A lone tryptophan, set in a strand, is the most distinctive residue of this site on the phospholipid-binding protein from Lactobacillaceae. It is the only aromatic side chain there, and loops carrying prolines, glycines and several charged residues surround it. The binder is a nanobody, and both chains are numbered sequentially as shown.

Target sequence: MKIDIPVTNGYLPDKFGKHAADEFKRDGGPIRSFPITLTDVPAGTKTFAVTMIDHDAIPVGGFTWIHWVAANIDGSLTVIPENASLDPAIQMTYGKNSQGGHMVNNPDEALGTHYTGPMPPDKDHRYTTTVYALDDQLPLQDGFWLNELWDAMEGHVLAQATEVVLSRV

Starting nanobody, the first parent sequence: QVQLQESGGGLVQAGGSLRLSCAASAASISSYSMGWYRQAPGKERAAAAAAFLTGYIYAADSVKGRFTISRDNAKNTVYLQMNSLKPEDTAVYYCAAFGFGGGYKEYWGQGTQVTVSS

Folding the sequences together gives this model.
């Protein structure tokens, strides 16, 4: 399986990060998810799960930042479309990102359970996106944690693919 | 909601020094990561130096060894000491504060002009 994320010279377009126009932001945070094109998806795939993380956040905030966690995305899709995280036509189970974690505790539930884009404050950061192709629906409810995703995926992963993109300071 | 006001900009000859000040009000800087950003003519705003609450101190490669960020929590003020100034350091300098508790927030000052003559 392969994934393709739109980049310009390895960089995520400004629409999906902190330099986005205000129409792509919620309370100052970038909320429009990028499209993901999927190829060579295994036969028997029923759902996708998506994670996006930033390990370069560790010096800044003291821990890896989780930007997006989603599960139970329709496995027949060839593209997870732009804005899929907020688009009600794209069914998924919404996982908590670091905004929704207890150390940050953002009161805006939407910012804590959907894609929130890169906002690197020091230098360019690397953002790692992984898509998992799964043979079943997962028994997860909205607000699940990333560790619960890992537990639920055990024995169900048919393939996975990872892309690292840059986002500028 | 913290409010930020920069001062100490101006015209200086190459090789000279300036100290920028960022006075904060309405909240204590002790709750924020603090940074200095600059925007040169025709360029995008970029980080010059930052002091994060984790104890991490960032300085861009172009200013390492020349610029020093510091805090005075008692005065609720952040400083940027700029030494060995170069014409390339000419920019508008912005103070910024970053908060994570209750959600990620950014607060920006209005900026102060620094002009380094050759």
């Amino acid at each position: 399986m392969k994934i393709d994320i739109p980049v310009t010279n390895g960089y995520l377009p400004d629409k999906f990060g902190k330099h986005a126009a205000d129409e792509f932001k919620r309370d100052g945070g970038p909320i429009r998810s990028f499209p993901i094109t999927l190829t060579d998806v295994p036969a028997g795939t029923k759902t996708f799960a998506v994670t996006m993380i930033d390990h370069d956040a560790i010096p800044v905030g003291g821990f890896t930042w989780i930007h997006w966690v989603a599960a139970n995305i329709d496995g027949s899709l060839t593209v997870i479309p732009e804005n899929a995280s907020l688009d009600p036509a794209i069914q998924m189970t919404y996982g908590k990102n670091s905004q929704g974690g207890h150390m940050v505790n953002n009161p805006d539930e939407a910012l804590g359970t959907h894609y929130t884009g890169p906002m690197p404050p020091d230098k360019d950061h690397r953002y790692t996106t992984t898509v998992y192709a799964l043979d079943d629906q997962l028994p997860l409810q909205d607000g699940f944690w990333l560790n619960e995703l890992w537990d639920a995926m055990e024995g169900h992963v048919l393939a996975q693919a990872t892309e690292v993109v840059l986002s500028r300071v | 909601q913290v409010q930020l006001q920069e001062s100490g900009g101006g015209l200086v000859q190459a090789g000279g020094s300036l100290r920028l000040s960022c006075a904060a009000s309405a909240a204590s800087i002790s709750s924020y990561s603090m940074g200095w950003y600059r925007q040169a003519p025709g360029k995008e705003r970029a980080a010059a130096a930052a002091a994060f609450l984790t104890g991490y101190i960032y300085a861009a490669d172009s200013v390492k060894g020349r610029f020093t960020i510091s805090r005075d929590n008692a005065k609720n003020t952040v400083y940027l000491q700029m030494n060995s100034l170069k014409p390339e350091d000419t920019a508008v300098y912005y103070c910024a504060a970053f908060g994570f508790g209750g959600g990620y927030k950014e607060y920006w000052g209005q900026g102060t002009q620094v002009t380094v003559s050759s």

In the starting model, the nanobody's Phe100 lay against the target's Trp65. Its Phe52, Thr54, Tyr56 and Tyr58, all in CDR2, covered target residues Pro59 to Gly61 and Pro121 to Lys123. In CDR3, Phe98 met Pro121, Tyr104 met Met119, and Lys105 paired with Asp27. Framework Glu44 formed a salt bridge with Arg168.

Structures and binding outcomes alike were computed, plausible guesses from a prediction model and not laboratory measurements.

## Trial 1: F98K/G101Y/Y104T/E106R

What F98K/G101Y/Y104T/E106R did, basically, was reduce predicted binding by a wide margin. The parent sequence stayed. Phe98 had rested on the target's Pro121, and Tyr104 on Met119, with a hydrogen bond from its backbone to Gln99. Gly101 and Glu106 made only light contacts. The candidate's model settled on no reliable placement, so its new contacts are unknown. One likely problem was E106R, which put a positive charge near the target's Lys18.

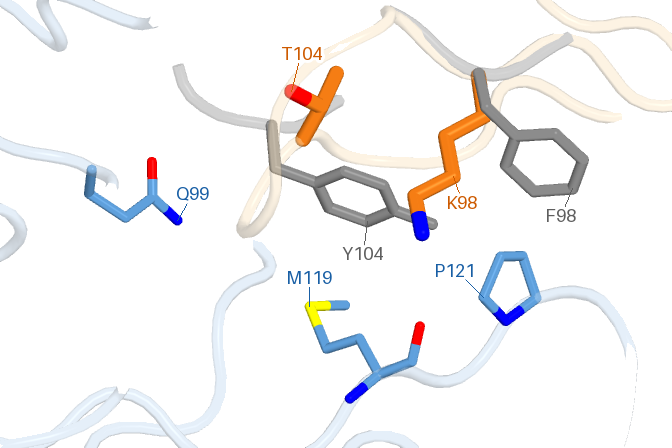
Close-up of Y104T and F98K laid onto the parent pose, with the old side chains gray, the new ones orange, and target residues Gln99, Met119 and Pro121 blue. In every panel, a dashed line is a polar contact in that particular model; the text counts only contacts that most of the models share.

## Trial 2: T54V/Y56F/Y58H/G102M

For the T54V/Y56F/Y58H/G102M variant, we'd expect binding to be far weaker than the parent sequence's, which was kept. Thr54's side chain had hydrogen-bonded to the backbone of the target's Pro59, and Tyr56's to Asp122. Tyr58 had covered Asp122 and Lys123, while Gly102 had paired backbone to backbone with Val104. No trustworthy complex emerged for the candidate. Val54 and Phe56 lack the hydroxyls of the residues they replaced, which may have cost both side-chain hydrogen bonds.

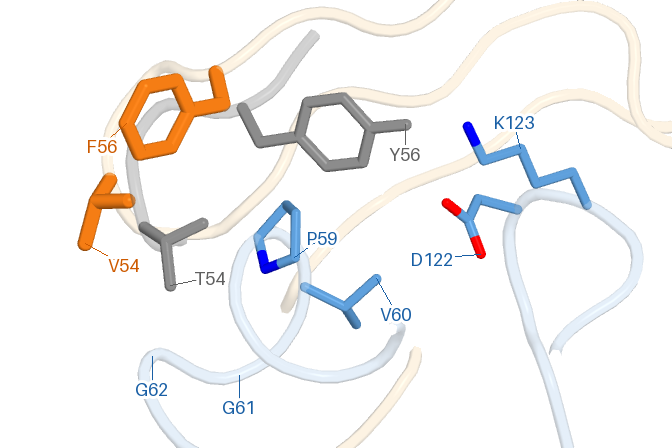
Close-up of Y56F and T54V laid onto the parent pose, near target residues Pro59, Val60, Gly61 and Asp122.

## Trial 3: I57T/F98M/G103F/K105Q

The I57T/F98M/G103F/K105Q variant was scored against the parent sequence, and its predicted binding was judged worse. Nothing was carried forward. Phe103 gained broad contact with the target's Val60, Trp65 and Pro121, but the modelled binder shifted. Met98 now only brushed Pro121, Gln105 kept a hydrogen bond to Asp27 without the salt bridge, and Gly102 lost its backbone pairing with Val104. Position 57 had no steady contact either way. The bulk of Phe103, where glycine had been, may have forced the shift.

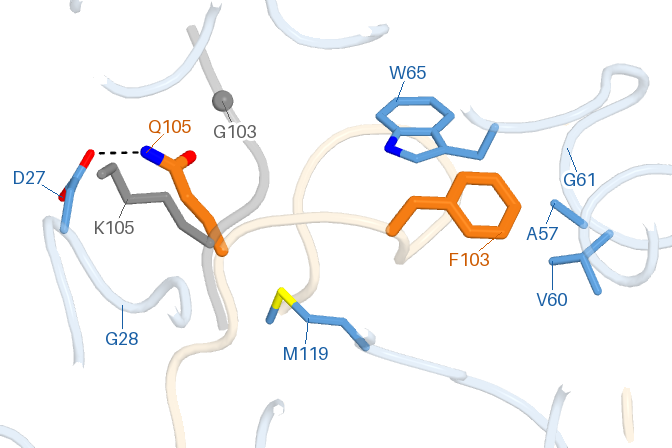
Close-up of G103F and K105Q, with the old binder laid onto the new pose, near target residues Asp27, Val60, Gly61 and Trp65.

## Trial 4: S31D/F98Y/G101R/K105R

The sequence containing S31D/F98Y/G101R/K105R was predicted to bind the target more tightly. All four swaps were carried forward into a new parent sequence. Tyr98 kept an aromatic ring on the target's Pro121. Arg101 touched Val104 as lightly as glycine had, and position 31 contacted nothing steadily. Arg105 kept its positive charge but made only slight contact with Asp27 in this model. The contacts do not explain the gain, and it cannot be assigned to any one swap.

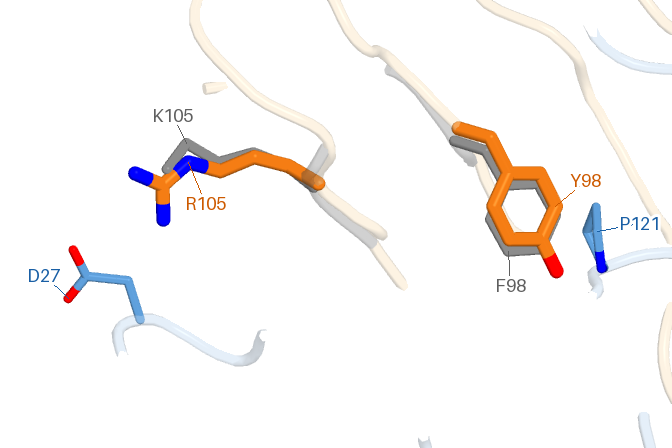
Close-up of F98Y and K105R, near target residues Asp27 and Pro121.

## Trial 5: S33P

What S33P did, basically, was reduce predicted binding sharply, and the parent sequence stood. Position 33, in CDR1, had no steady contact with the target before or after the swap, so contacts do not account for the loss. Proline is rigid, and it may have disturbed the shape of the loop.

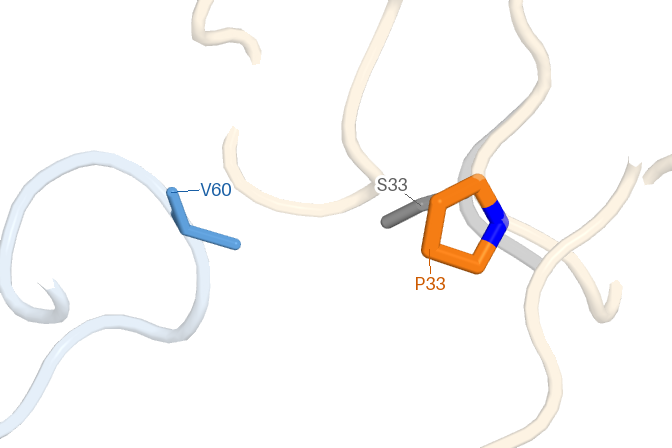
Close-up of S33P, with the target's Val60 drawn.

## Trial 6: S30R/Y104V

For the S30R/Y104V variant, we'd expect binding to be stronger than the parent sequence's. Both swaps were carried forward. Tyr104 had met the target's Met119 and hydrogen-bonded to Gln99 through its backbone. In this model Val104 gave up that bond but lay against Trp65, Gln99 and Met119. Glu106, itself unchanged, gained a salt bridge with Lys18. Arg30 touched nothing steadily. The smaller, greasy valine probably fitted well beside Trp65 and Met119, though the two swaps were not tested apart.

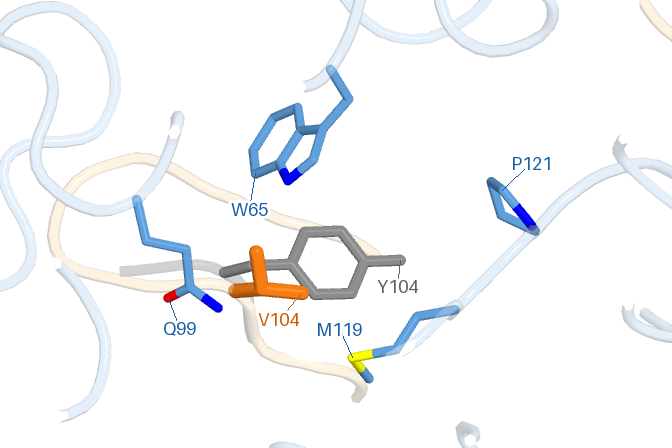
Close-up of Y104V, near target residues Trp65, Gln99, Met119 and Pro121.

## Trial 7: T54N/Y56L/Y58P/F100H

The T54N/Y56L/Y58P/F100H variant was scored against the parent sequence, and its predicted binding was judged far worse. The parent sequence remained. Before the swaps, Tyr56 covered the target's Pro59, Val60 and Asp122, Tyr58 covered Asp122 and Lys123, and Phe100 lay on Val104. Thr54 held the backbone of Pro59. The candidate's placement could not be relied on. Leu56 and Pro58 removed two aromatic rings at once, a plausible cause of the loss.

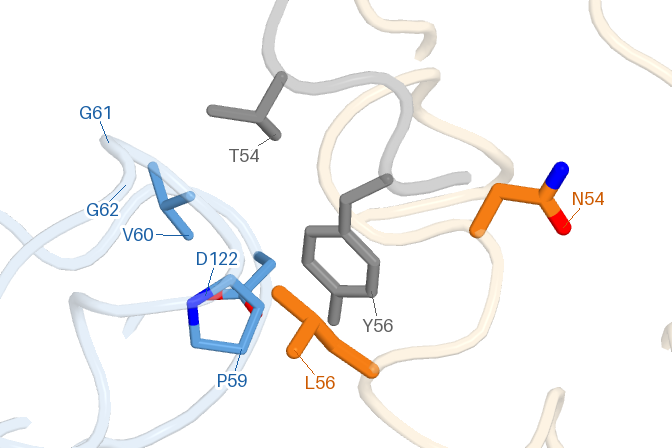
Close-up of Y56L and T54N laid onto the parent pose, near target residues Pro59, Val60, Gly61 and Asp122.

## Trial 8: Y56H/Y58E/F100W/G103S

The sequence containing Y56H/Y58E/F100W/G103S was predicted to bind the target much more loosely, so the parent sequence was retained. These swaps altered both CDR2 tyrosines, the Phe100 contact with the target's Val104, and Gly103, which sat lightly by Gln99, Val104 and Asn106. The model gave no dependable complex. Glu58 would have brought a negative charge close to Asp122, a likely drawback, although Lys123 is also nearby.

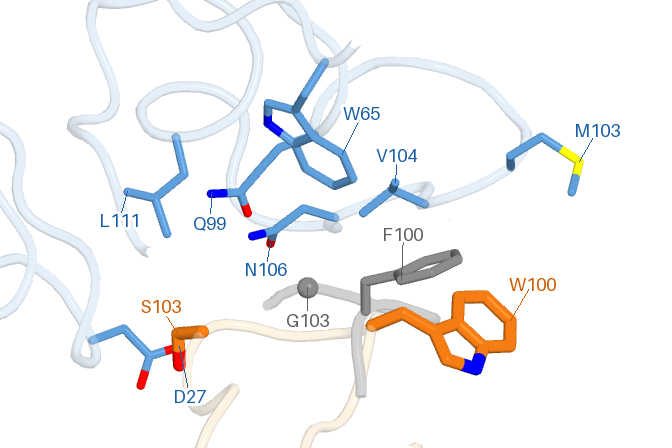
Close-up of F100W and G103S laid onto the parent pose, near target residues Trp65, Gln99, Val104 and Asn106.

## Trial 9: T54L/Y98V

What T54L/Y98V did, basically, was reduce predicted binding by a large amount. Neither swap was kept. Thr54 had bonded to the backbone of the target's Pro59 and rested on Gly61, while Tyr98 had covered Pro121. How the candidate would sit was left unresolved. Leu54 cannot form a side-chain hydrogen bond, which may have contributed, but Y98V was changed alongside it.

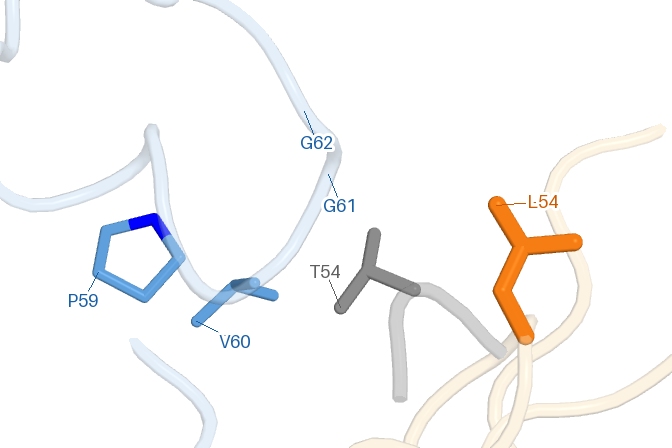
Close-up of T54L laid onto the parent pose, near target residues Pro59, Val60, Gly61 and Gly62.

## Trial 10: Y56T/F100D/G102R/R105K

For the Y56T/F100D/G102R/R105K variant, we'd expect binding to be far weaker than the parent sequence's, which carried on unchanged. Tyr56 and Phe100 had supplied aromatic contacts, Gly102 had paired with the backbone of the target's Val104, and Arg105 had formed a salt bridge with Asp27. The candidate yielded no clear arrangement. Asp100 put a charge where a greasy ring had met Val104, a probable mismatch.

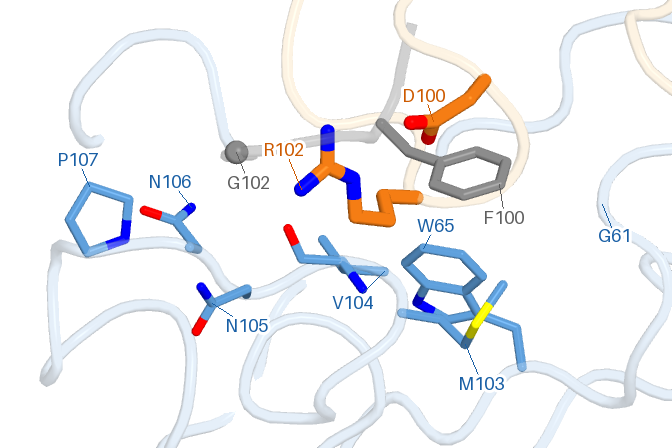
Close-up of G102R and F100D laid onto the parent pose, near target residues Trp65, Met103, Val104 and Asn106.

## Trial 11: Y56D/Y58D/F100S/V104S

The Y56D/Y58D/F100S/V104S variant was scored against the parent sequence, and its predicted binding was judged far worse. The parent sequence held its place. Tyr56 and Tyr58 had both met the target's Asp122, and Val104 had lain on Trp65, Gln99 and Met119. The modelled complex was too uncertain to read. Two new aspartates near Asp122 would probably have repelled it.

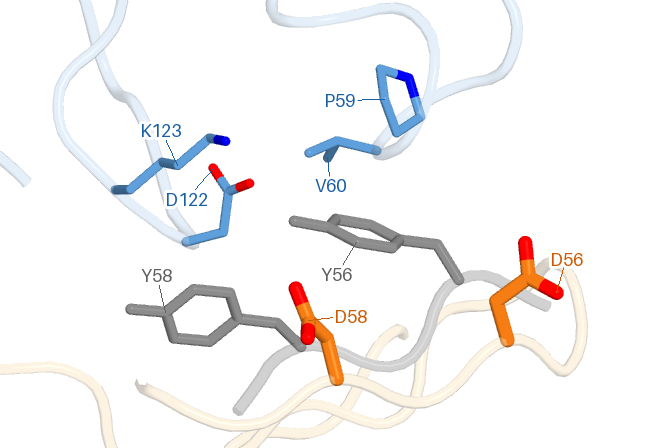
Close-up of Y56D and Y58D laid onto the parent pose, near target residues Pro59, Val60, Asp122 and Lys123.

## Trial 12: F52L/F100I/R101M/G103T

The sequence containing F52L/F100I/R101M/G103T was predicted to bind the target much more loosely, and none of its swaps were adopted. Phe52 had spread over the target's Val60, Pro121 and Asp122, and Phe100 had met Val104. Arg101 and Gly103 had made only glancing contacts. Again, the binder's position was not settled. Leu52 and Ile100 stayed greasy but lost their flat aromatic rings, which may have mattered.

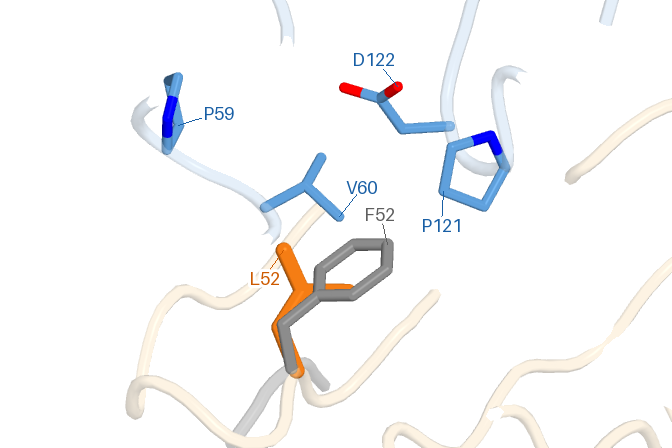
Close-up of F52L laid onto the parent pose, near target residues Pro59, Val60, Pro121 and Asp122.

## Trial 13: F52I/T54Y/G103F/R105K

What F52I/T54Y/G103F/R105K did, basically, was reduce predicted binding heavily. The parent sequence was unchanged. The swaps touched Phe52 over the target's Val60 and Pro121, Thr54 at Pro59, Gly103 near Val104, and Arg105 at Asp27. No believable pose came out. Tyr54 and Phe103 are both much larger than the residues they replaced, so crowding is a reasonable guess.

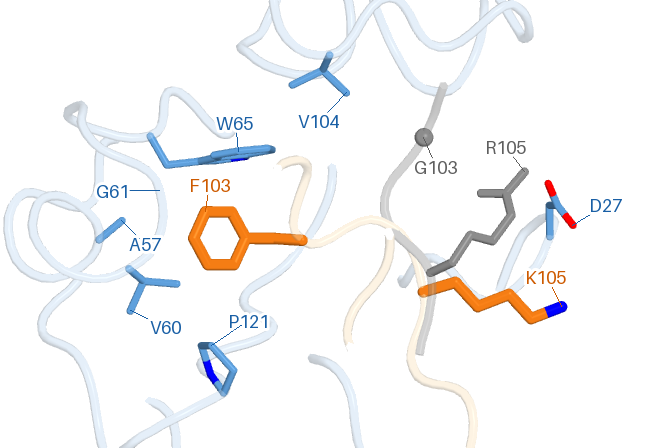
Close-up of G103F and R105K laid onto the parent pose, near target residues Asp27, Val60, Trp65 and Val104.

## Trial 14: G103A

For the G103A variant, we'd expect binding to be far weaker than the parent sequence's, which was kept. Gly103 had lightly touched the target's Gln99, Val104 and Asn106; Ala103 lightly touched Asp27 and Asn106. Thr54 even gained a hydrogen bond to the backbone of Val60. Such small changes do not explain so large a loss. Glycine's backbone is freer than alanine's, and the loop may have needed that freedom.

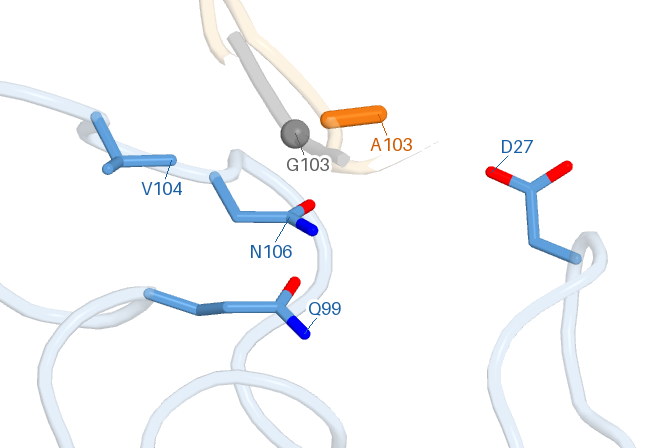
Close-up of G103A, near target residues Asp27, Gln99, Val104 and Asn106.

## Trial 15: T54K/Y98W/F100L/G102N

The T54K/Y98W/F100L/G102N variant was scored against the parent sequence, and its predicted binding was judged far worse. No swap was carried forward. Thr54 had held the target's Pro59, Tyr98 had covered Pro121, Phe100 had met Val104, and Gly102 had paired with Val104's backbone. The candidate had no firm modelled placement. Lys54 was long and charged where a small side chain had fitted against Gly61, one possible reason among several.

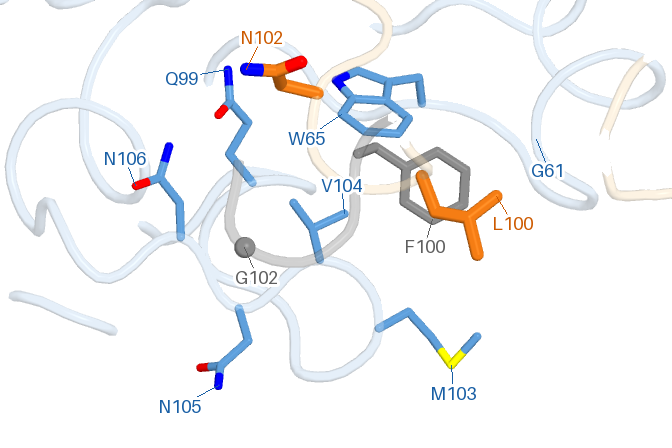
Close-up of G102N and F100L laid onto the parent pose, near target residues Trp65, Met103, Val104 and Asn106.

## Trial 16: Y58V

The sequence containing Y58V was predicted to bind the target more loosely, and the parent sequence stayed. Tyr58 had covered the target's Asp122 and Lys123. Val58 only skimmed Asp122, and the distant salt bridge between Glu106 and Lys18 also disappeared from the model. Valine is smaller and has no ring, which probably explains the lost coverage.

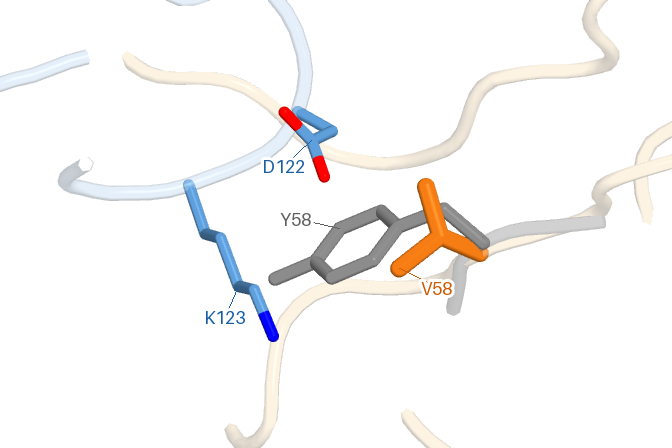
Close-up of Y58V, near target residues Asp122 and Lys123.

## Trial 17: S33G

What S33G did, basically, was boost predicted binding, and the swap was carried forward. Position 33 had no steady contact with the target before or after, so contacts do not explain the gain. Glycine's flexibility may have let CDR1 settle more favorably.

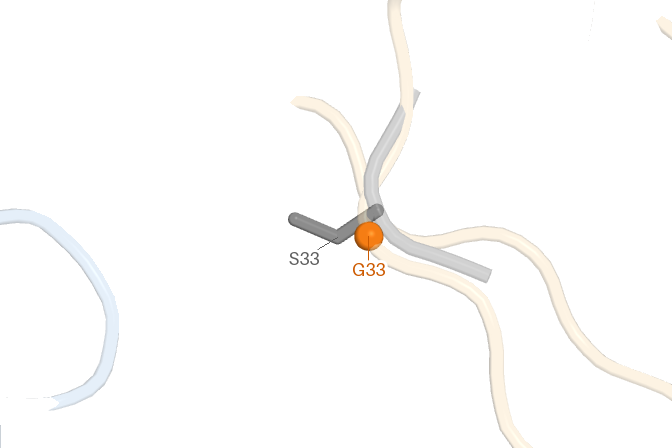
Close-up of S33G, where no target residue is close enough to be drawn.

## The overall best

The Trial 17 candidate finished as the overall best, with predicted binding far stronger than the starting nanobody's. It carried S30R, S31D, S33G, F98Y, G101R, Y104V and K105R.

Final sequence: QVQLQESGGGLVQAGGSLRLSCAASAASIRDYGMGWYRQAPGKERAAAAAAFLTGYIYAADSVKGRFTISRDNAKNTVYLQMNSLKPEDTAVYYCAAYGFRGGVREYWGQGTQVTVSS

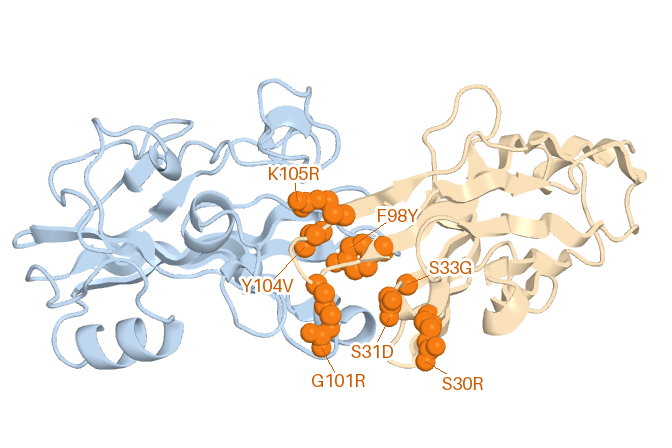
The whole final complex, with the target pale blue, the binder pale orange, and the side chains that differ from the start shown as orange spheres.

## What this target wants from a binder

The predictions favored aromatic side chains at binder positions 52, 56, 58 and 100, over the target's Pro59 to Val60, Pro121 to Lys123, and Trp65 to Val104. Only Tyr58 was tested alone, through Y58V; the other three were always changed in groups. Threonine suited position 54, where it was small and could bond to the backbone of Pro59, but it too was never isolated.

In CDR3, tyrosine at 98 and valine at 104 both arrived in improved candidates, alongside other swaps. A positive charge at 105 faced Asp27, and a negative one at 106 faced Lys18. Arginine at 105 was favored over lysine only in mixed company.

Glycine was the safest choice at 103, where even alanine alone was costly, and probably at 102. At 33, which made no contact, glycine was favored and proline was strongly disfavored. The predictions advise against bulk at 102 and 103, and against negative charges beside Asp122.